Nanobody swaps against an ABM domain-containing protein

The target is an ABM domain-containing protein from a Gammaproteobacteria bacterium.

Target sequence: MSEKVIEMATIKLLPGKTEQDLLQASEKFQQDFVNGLKGFISRELVHVKDNEYADIVHWQSMEDAKAVLTQEMSSDACMGFFSLMEMDKENPEAGVTHFKSLALYEAGHS

Starting nanobody, numbered sequentially rather than by an antibody scheme: EVQLVESGGGVVQPGGSLRLSCVASRIDFERYNFAWYRQTPGNQRDWLATILSNGRTGYADSVKGRFTVSRDNAKNTVYLQMNSLRPEDTALYYCRDFNDNYWGQGTLVTVSS

The two are predicted to dock like this:
């Protein structure tokens, strides 16, 4: 069986952007882009501290998670979401980590 | 206020090359994401290529391998190198910033014998 993957994407808002801006762009991003992606399981946008957030995404496989990268570039919703945040020029992938999911324990189901 | 000015359009024969420029002013250019689009009369603008602030790029299938997007942060400029041009590439070409959602005025590219 393919191993499920957890993606954690860190978000640092640009000066002048707010949590409300992020939530609005996140809703459009979910509706117009994420819902159509192969292998998408679930997504949770979290607040870390100050102007720092994280997007936690569960995927059916690493292949599905990686395939998203090429689809993002033409999506208005993706660009609207990305335009709110700082991007690391020296290490373009610095804000995104993928983890192999080894075990999931849920209340009443594990 | 953000201003984007495209240039470099012109008339070229099939198989030829052009380099378009998009000069951005009044922004923190290094943090901005840009894309190139083109439009023919009576149609919506078609996405061609995107370049992110971190240098990542993406291309539409119709131009992949022929067009290259790049940026020069020191000159506040985004480029579109267009090679192996075809008559169907004839269009008005626009650059767009995604952060504030501004568009340039467009530069016309005509590919004909």
């Amino acid at each position: 069986m393919s191993e499920k993957v957890i993606e954690m994407a860190t978000i640092k808002l640009l000066p002048g952007k707010t949590e409300q801006d992020l939530l609005q762009a996140s809703e459009k991003f979910q509706q117009d882009f994420v819902n159509g992606l192969k292998g998408f399981i679930s997504r949770e946008l979290v607040h870390v501290k100050d102007n720092e957030y994280a997007d936690i995404v569960h995927w059916q496989s690493m292949e599905d998670a990686k395939a998203v990268l090429t689809q993002e570039m033409s999506s208005d919703a993706c660009m609207g979401f990305f335009s709110l945040m700082e991007m690391d020029k020296e290490n373009p992938e610095a804000g995104v980590t993928h983890f192999k999911s080894l075990a999931l324990y849920e209340a009443g189901h594990s | 206020e953000v201003q984007l000015v495209e240039s470099g359009g012109g008339v070229v024969q099939p198989g030829g090359s052009l380099r378009l420029s998009c000069v951005a002013s009044r922004i923190d250019f290094e943090r901005y994401n840009f894309a190139w689009y083109r439009q023919t009369p009576g149609n919506q603008r078609d996405w061609l290529a995107t370049i992110l602030s971190n240098g990542r790029t993406g291309y539409a299938d119709s131009v992949k391998g022929r067009f290259t997007v790049s940026r020069d942060n020191a000159k506040n400029t985004v480029y579109l190198q267009m090679n192996s041009l075809r008559p169907e590439d004839t269009a008005l070409y626009y650059c767009r910033d995604f952060n504030d959602n501004y568009w340039g005025q467009g530069t016309l590219v005509t590919v004909s014998s």

All structures and binding changes here are computational predictions, not measurements.

1. Summary for p.Leu52Val + p.Ser53Gly + p.Arg56Asp + p.Gly58Arg: a predicted setback against the template (the best design so far, here the starting nanobody). In the template's CDR2, Leu52 rests against target Met73, Met79 and Met87, and Arg56 forms a salt bridge with target Glu72. The mutant cannot be placed reliably. Valine shortens the hydrophobic reach and aspartate would repel Glu72, so either could contribute.

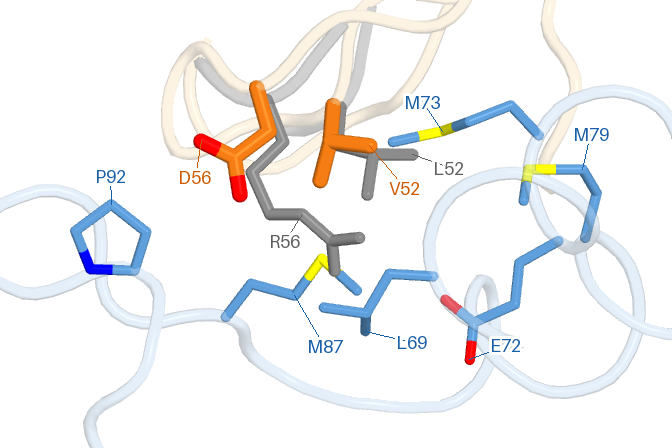
The p.Leu52Val and p.Arg56Asp swaps, overlaid on the template's pose near target Glu72, Met73, Met79 and Met87, with old side chains gray, new ones orange and target residues blue. Throughout, dashed lines are the polar contacts of just the one model drawn; the text follows the consensus of the predictions, so the two can differ.

2. In a word, the prediction for p.Arg31Leu + p.Asn54Trp + p.Arg56Trp + p.Gly58Tyr is "worse". It removes the arginines that pair with target Glu86 and Glu72, and puts a large ring where Asn54 meets target Met87, Lys89 and Pro92. No dependable binding mode emerges, perhaps because three new aromatics crowd CDR2.

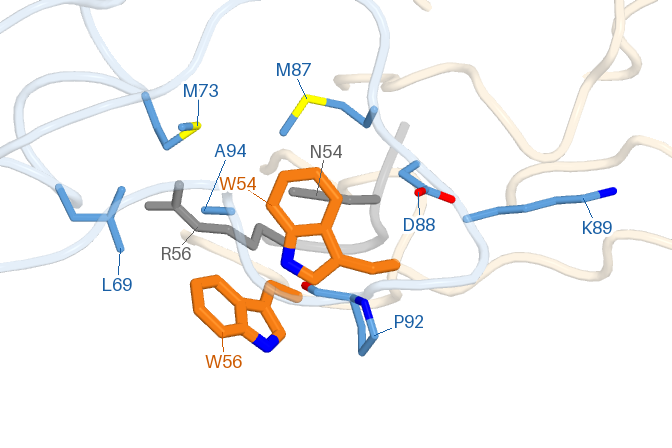
The p.Asn54Trp and p.Arg56Trp swaps near target Met73, Met87, Lys89 and Pro92.

3. The pair p.Leu52Tyr + p.Arg56Pro is likely a setback, and the mutant's position on the target is uncertain. Tyrosine would bring a polar hydroxyl among the target methionines. Proline cannot pair with target Glu72 and also constrains the loop backbone.

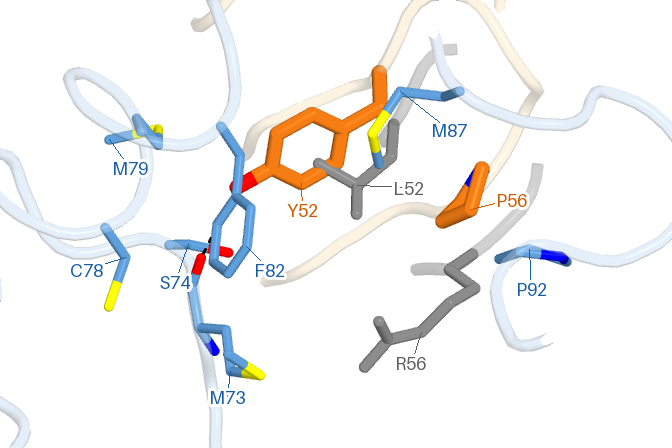
The p.Leu52Tyr and p.Arg56Pro swaps near target Met73, Met79, Met87 and Pro92.

4. Placed in the template, p.Thr50Leu + p.Arg96Lys seems unfavorable to predicted binding. Thr50 in CDR2 lies against target Met73 and hydrogen-bonds to its backbone, while Arg96 in CDR3 pairs with target Asp76. The mutant has no trustworthy placement. Lysine keeps the charge whereas leucine loses the hydroxyl, making position 50 the likelier culprit.

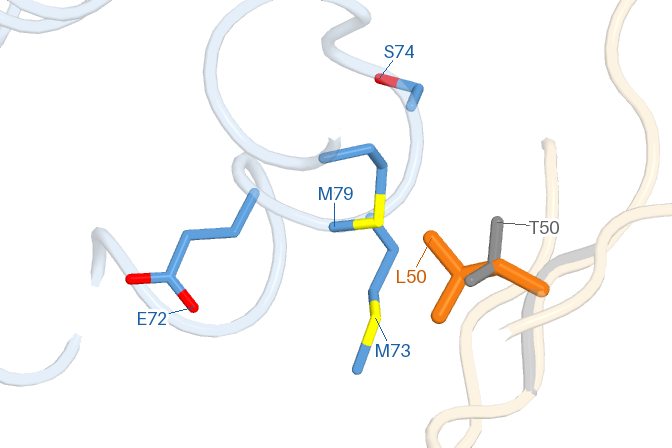
The p.Thr50Leu swap, overlaid on the template's pose near target Glu72, Met73, Ser74 and Met79.

5. Summary for p.Gly58Glu + p.Phe98Tyr: a neutral change in predicted binding, so the template stays. Glu58 contacts target Met73, which glycine only grazes, and Tyr98 in CDR3 keeps a ring against target Met79. Binder Asn33 also reaches Met79 and Arg56 gains a hydrogen bond to the backbone of target Leu69, but framework Trp47 loses its bond to the Met73 backbone. These changes may cancel.

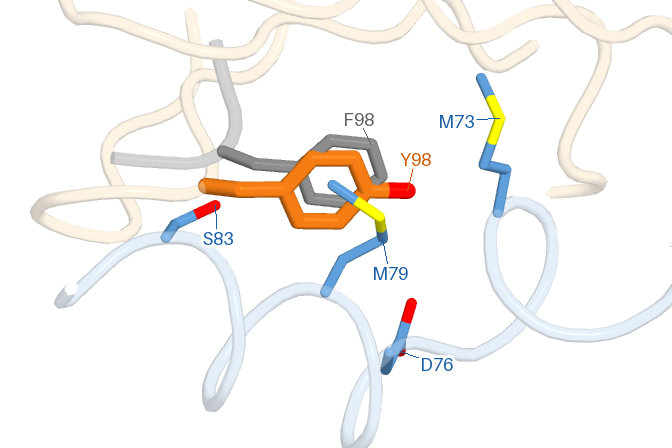
The p.Phe98Tyr swap near target Met73, Asp76, Met79 and Ser83.

6. In a word, the prediction for p.Asn33Leu + p.Ser53Asp + p.Thr57Ala + p.Asp100Phe is "neutral". Leu33 in CDR1 fits against target Met79, Phe82 and Ser83, where asparagine makes only glancing contact, and Asp53 meets target Met87. Ala57 stays peripheral and Phe100 finds no lasting partner. The contacts do not explain why the extra packing brings no gain.

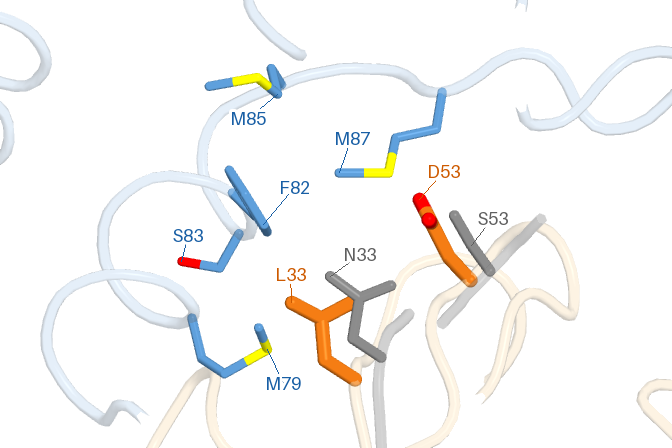
The p.Asn33Leu and p.Ser53Asp swaps near target Met79, Phe82, Ser83 and Met87.

7. The swap p.Arg31Val is likely an improvement. This CDR1 position gives up its salt bridge with target Glu86 and instead nestles against target Leu14. An exposed salt bridge competes with water and restrains a flexible side chain, so a compact hydrophobic contact may be worth more here. The mutant becomes the template.

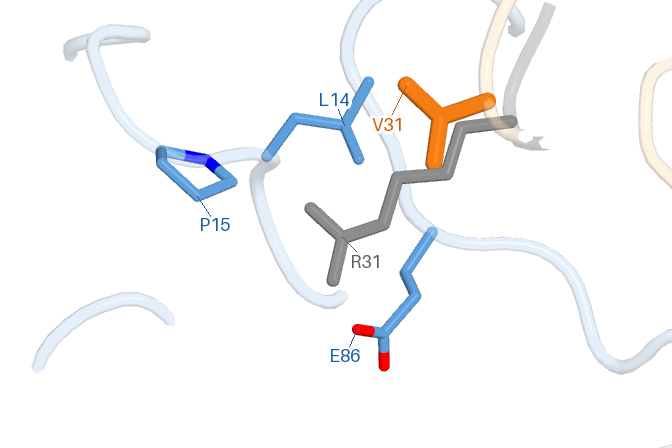
The p.Arg31Val swap near target Leu14, Pro15 and Glu86.

8. Placed in the template, p.Ser53His seems unfavorable to predicted binding. Serine only skims target Met87 and Lys89, whereas histidine leans on Met87 and hydrogen-bonds to the backbone of target Met85. However, binder Asn33 and Asn99 both lose their hydrogen bonds to target Ser83, which may outweigh the local gain in this template.

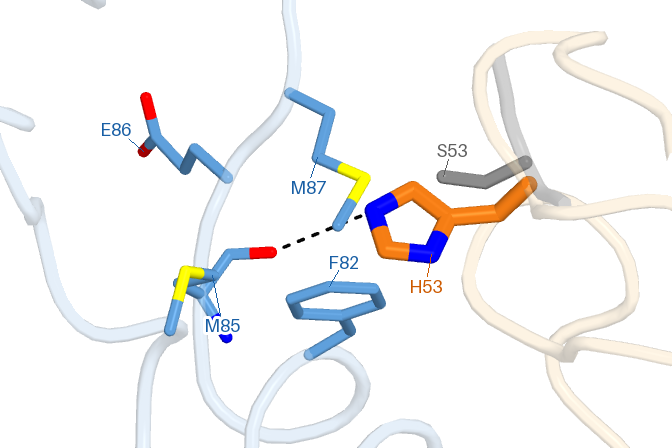
The p.Ser53His swap near target Phe82, Met85, Glu86 and Met87.

9. Summary for p.Asn33Arg + p.Ser53Pro: a large predicted setback, with no reliable arrangement of the complex. Asn33 hydrogen-bonds to target Ser83 in the template. Arginine would put a long, charged side chain beside hydrophobic target Met79 and Phe82, and proline may distort CDR2. The two effects cannot be separated.

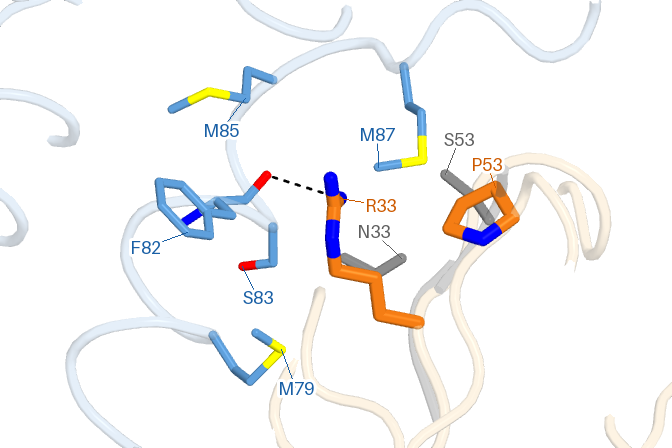
The p.Asn33Arg and p.Ser53Pro swaps near target Met79, Phe82, Ser83 and Met87.

10. In short, the prediction for p.Asn54Tyr is "much worse". Asn54 sits against a target loop at Met87, Lys89 and Pro92, and this swap alone leaves the binding mode unresolved. The site may lack room for an aromatic ring, consistent with the tryptophan in mutant 2.

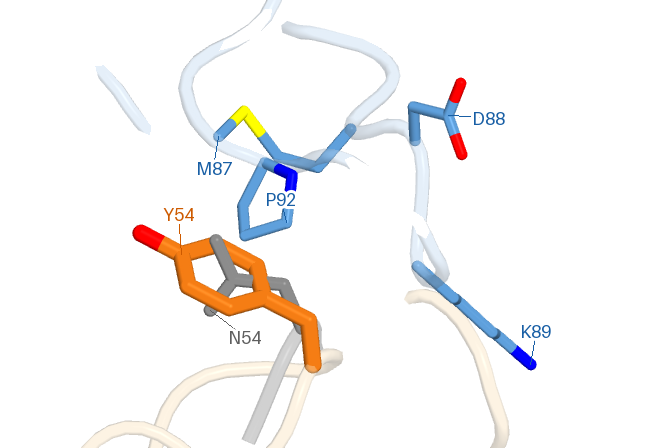
The p.Asn54Tyr swap near target Met87, Asp88, Lys89 and Pro92.

11. The swap p.Glu30Gln is likely a wash. Both residues hydrogen-bond to target Lys89 through the CDR1 backbone, which probably explains why removing the side-chain charge matters so little. Glu30 is retained.

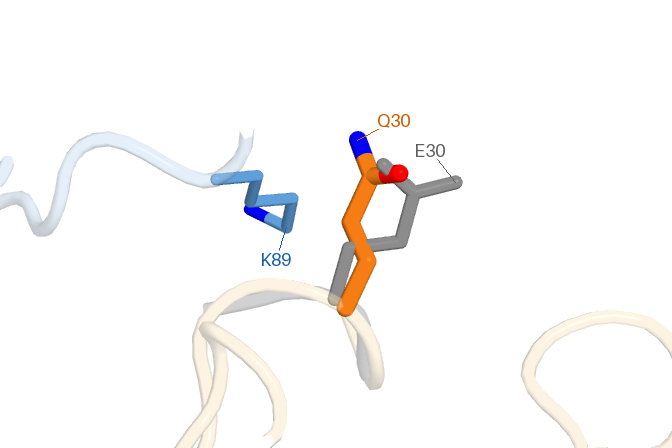
The p.Glu30Gln swap near target Lys89.

12. Placed in the template, p.Thr50Asp seems strongly unfavorable to predicted binding. Threonine supplies both a hydrogen bond and nonpolar contact at target Met73, and the mutant cannot be positioned with confidence. Aspartate lacks the hydroxyl and methyl groups, and its charge would probably be costly to bury against methionine.

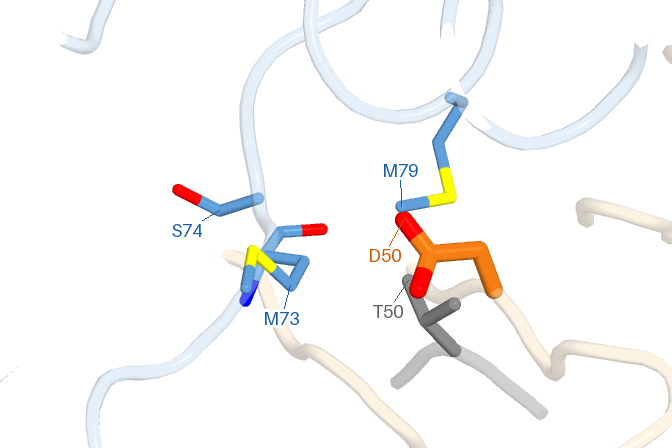
The p.Thr50Asp swap near target Met73, Ser74 and Met79.

13. Summary for p.Val31Ile + p.Leu52Phe: a predicted setback. Phe52 keeps the methionine contacts and adds target Phe82, while binder Thr50 reaches target Met79 and Asn54 hydrogen-bonds to the backbone of target Asp88. Ile31, though, no longer holds steadily to target Leu14. That loss, or an awkward fit of the rigid ring, may offset the added contacts.

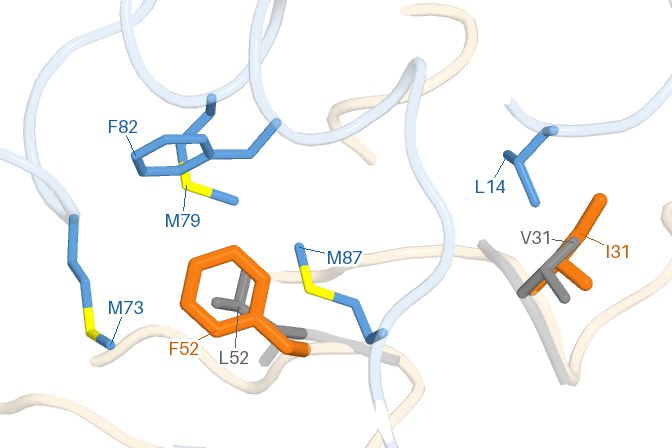
The p.Val31Ile and p.Leu52Phe swaps near target Leu14, Met73, Met79, Phe82 and Met87.

14. In short, the prediction for p.Asn33Tyr + p.Thr50Ile + p.Ser53Ala + p.Asn54Ser is "much worse", and no convincing placement is found. The swaps replace the residues that hydrogen-bond to target Ser83 and Met73, and shrink the side chain facing target Met87 and Lys89. None is isolated, but this is another unfavorable mutant lacking the Thr50 hydroxyl.

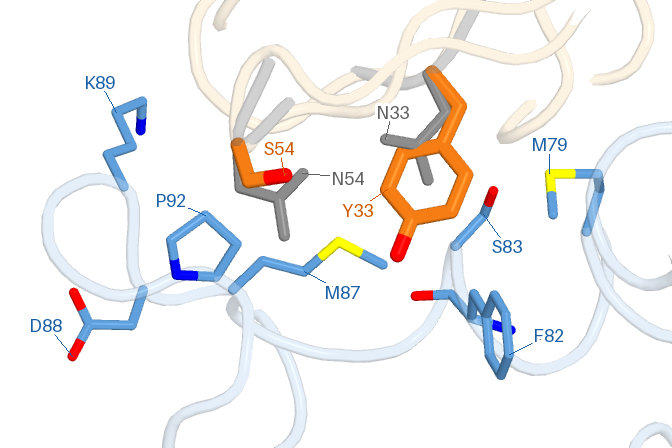
The p.Asn33Tyr and p.Asn54Ser swaps, overlaid on the template's pose near target Met79, Phe82, Ser83, Met87 and Lys89.

15. The swap p.Phe98Ile is likely a major setback. Phe98 lies against target Met79, and with isoleucine the complex is no longer well defined. Since tyrosine is tolerated in mutant 5, the position seems to need a flat aromatic face, a common partner for methionine sulfur, beyond simple hydrophobicity.

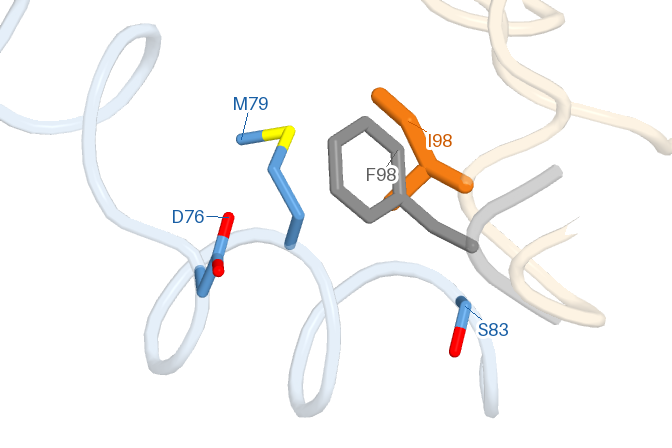
The p.Phe98Ile swap near target Asp76, Met79 and Ser83.

16. Placed in the template, p.Ser53Leu seems strongly unfavorable to predicted binding. Serine's slight contacts with target Met87 and Lys89 do not explain why the mutant loses a dependable binding mode. Aspartate and histidine both remain docked in earlier mutants, so a branched nonpolar side chain may be a poor match beside the target backbone.

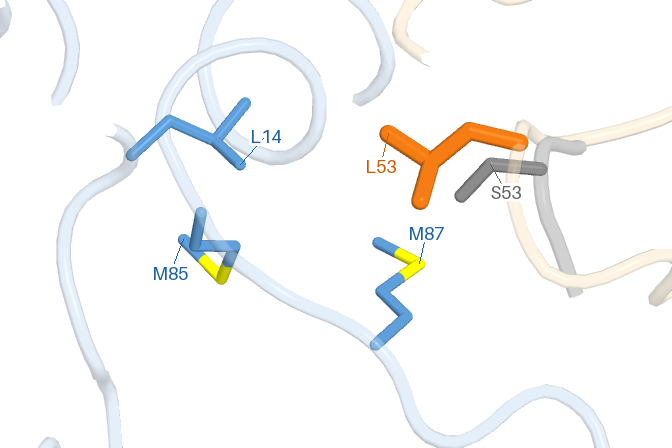
The p.Ser53Leu swap near target Leu14, Met85 and Met87.

17. Summary for p.Leu52Met + p.Arg96Lys: a large predicted improvement. Met52 keeps target Met73, Met79 and Met87 and extends to Phe82, while Lys96 preserves the salt bridge with target Asp76. Binder Asn33 and Thr50 now touch Met79, although Asn54 leaves target Pro92. Phe52 reaches the same residues in mutant 13, so methionine's flexibility may give a better fit, but neither swap is tested alone. Both enter the template.

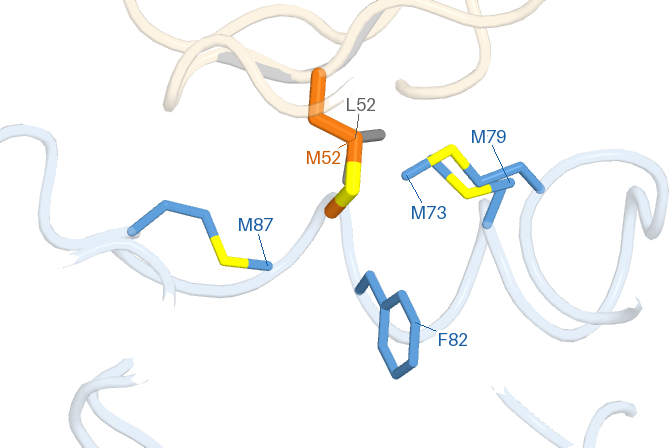
The p.Leu52Met swap near target Met73, Met79, Phe82 and Met87.

18. In a word, the prediction for p.Val31Thr + p.Asn33Ile + p.Ser53His + p.Thr57Ile is "better", and all four are carried forward. Thr31 keeps target Leu14, and Ile33 trades a hydrogen bond to target Ser83 for packing across Met79, Phe82 and Ser83. His53 again engages the target's Met85 backbone and Met87, while Ile57 stays marginal. Binder Asn54 gains a bond to the target Asp88 backbone, but Glu30 loses a salt bridge with target Lys89 and Asn99 loses its bond to Ser83. Histidine may be more acceptable than in mutant 8 because position 33 no longer relies on a hydrogen bond, though credit belongs to the set.

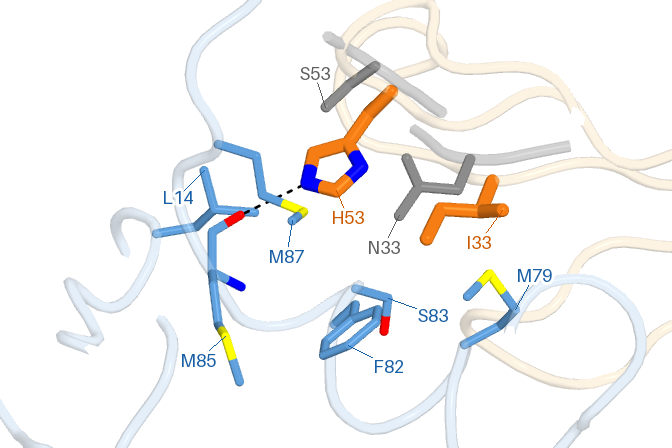
The p.Asn33Ile and p.Ser53His swaps near target Met79, Phe82, Ser83, Met85 and Met87.

19. The set p.Met52Phe + p.Asn54Asp + p.Arg56Tyr + p.Lys96Asn is likely a major setback, leaving no credible docked arrangement. It removes the charges that pair with target Glu72 and Asp76, stiffens the side chain among the methionines, and puts an acid near target Asp88. Any of these could contribute.

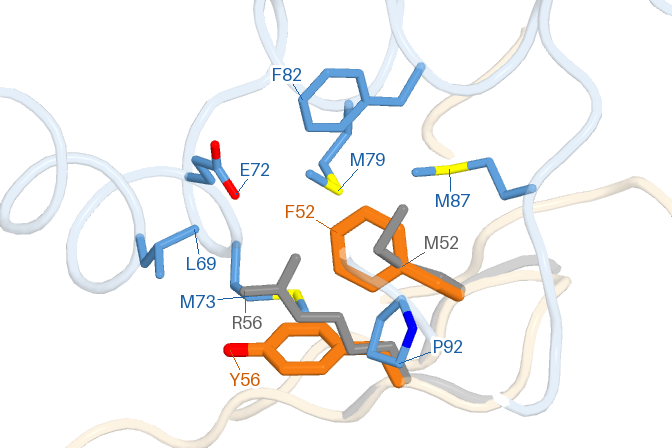
The p.Met52Phe and p.Arg56Tyr swaps, overlaid on the template's pose near target Glu72, Met73, Met79, Phe82 and Met87.

The best design overall is mutant 18, which differs from the start by p.Arg31Thr + p.Asn33Ile + p.Leu52Met + p.Ser53His + p.Thr57Ile + p.Arg96Lys. It is predicted to bind far better than the starting nanobody, with a confidently modelled interface.

Final sequence: EVQLVESGGGVVQPGGSLRLSCVASRIDFETYIFAWYRQTPGNQRDWLATIMHNGRIGYADSVKGRFTVSRDNAKNTVYLQMNSLRPEDTALYYCKDFNDNYWGQGTLVTVSS

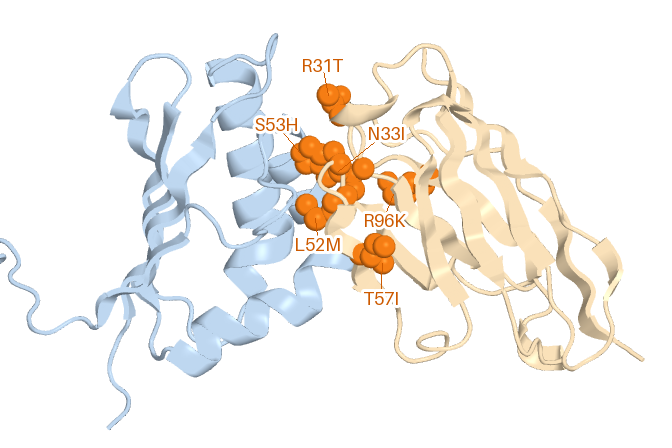
The whole final complex, with the target pale blue, the binder pale orange and side chains that differ from the start as orange spheres.

Against this target, the predictions favor covering the hydrophobic patch of Met73, Met79, Phe82 and Met87 with well-fitted side chains. On the binder, that means flexible methionine at 52, an aliphatic residue at 33 and an aromatic ring at 98, with framework Trp47 against target Met73 and Ser74. A compact valine or threonine at 31 suits target Leu14.

Around that patch, they favor Thr50 and Asn54, which hydrogen-bond to the target backbone, and positive charges at 56 and 96 facing target Glu72 and Asp76. Every mutant that drops either charge fares worse, though always alongside other swaps. His53 adds a bond to the target backbone but is unfavorable alone and is retained only as part of a combination.

The clearest things to avoid, by these predictions, are aspartate at 50, leucine at 53, tyrosine at 54 and isoleucine at 98. Aromatics at 52 and nonpolar replacements at 50 also look unpromising, although they appear only in combined mutants.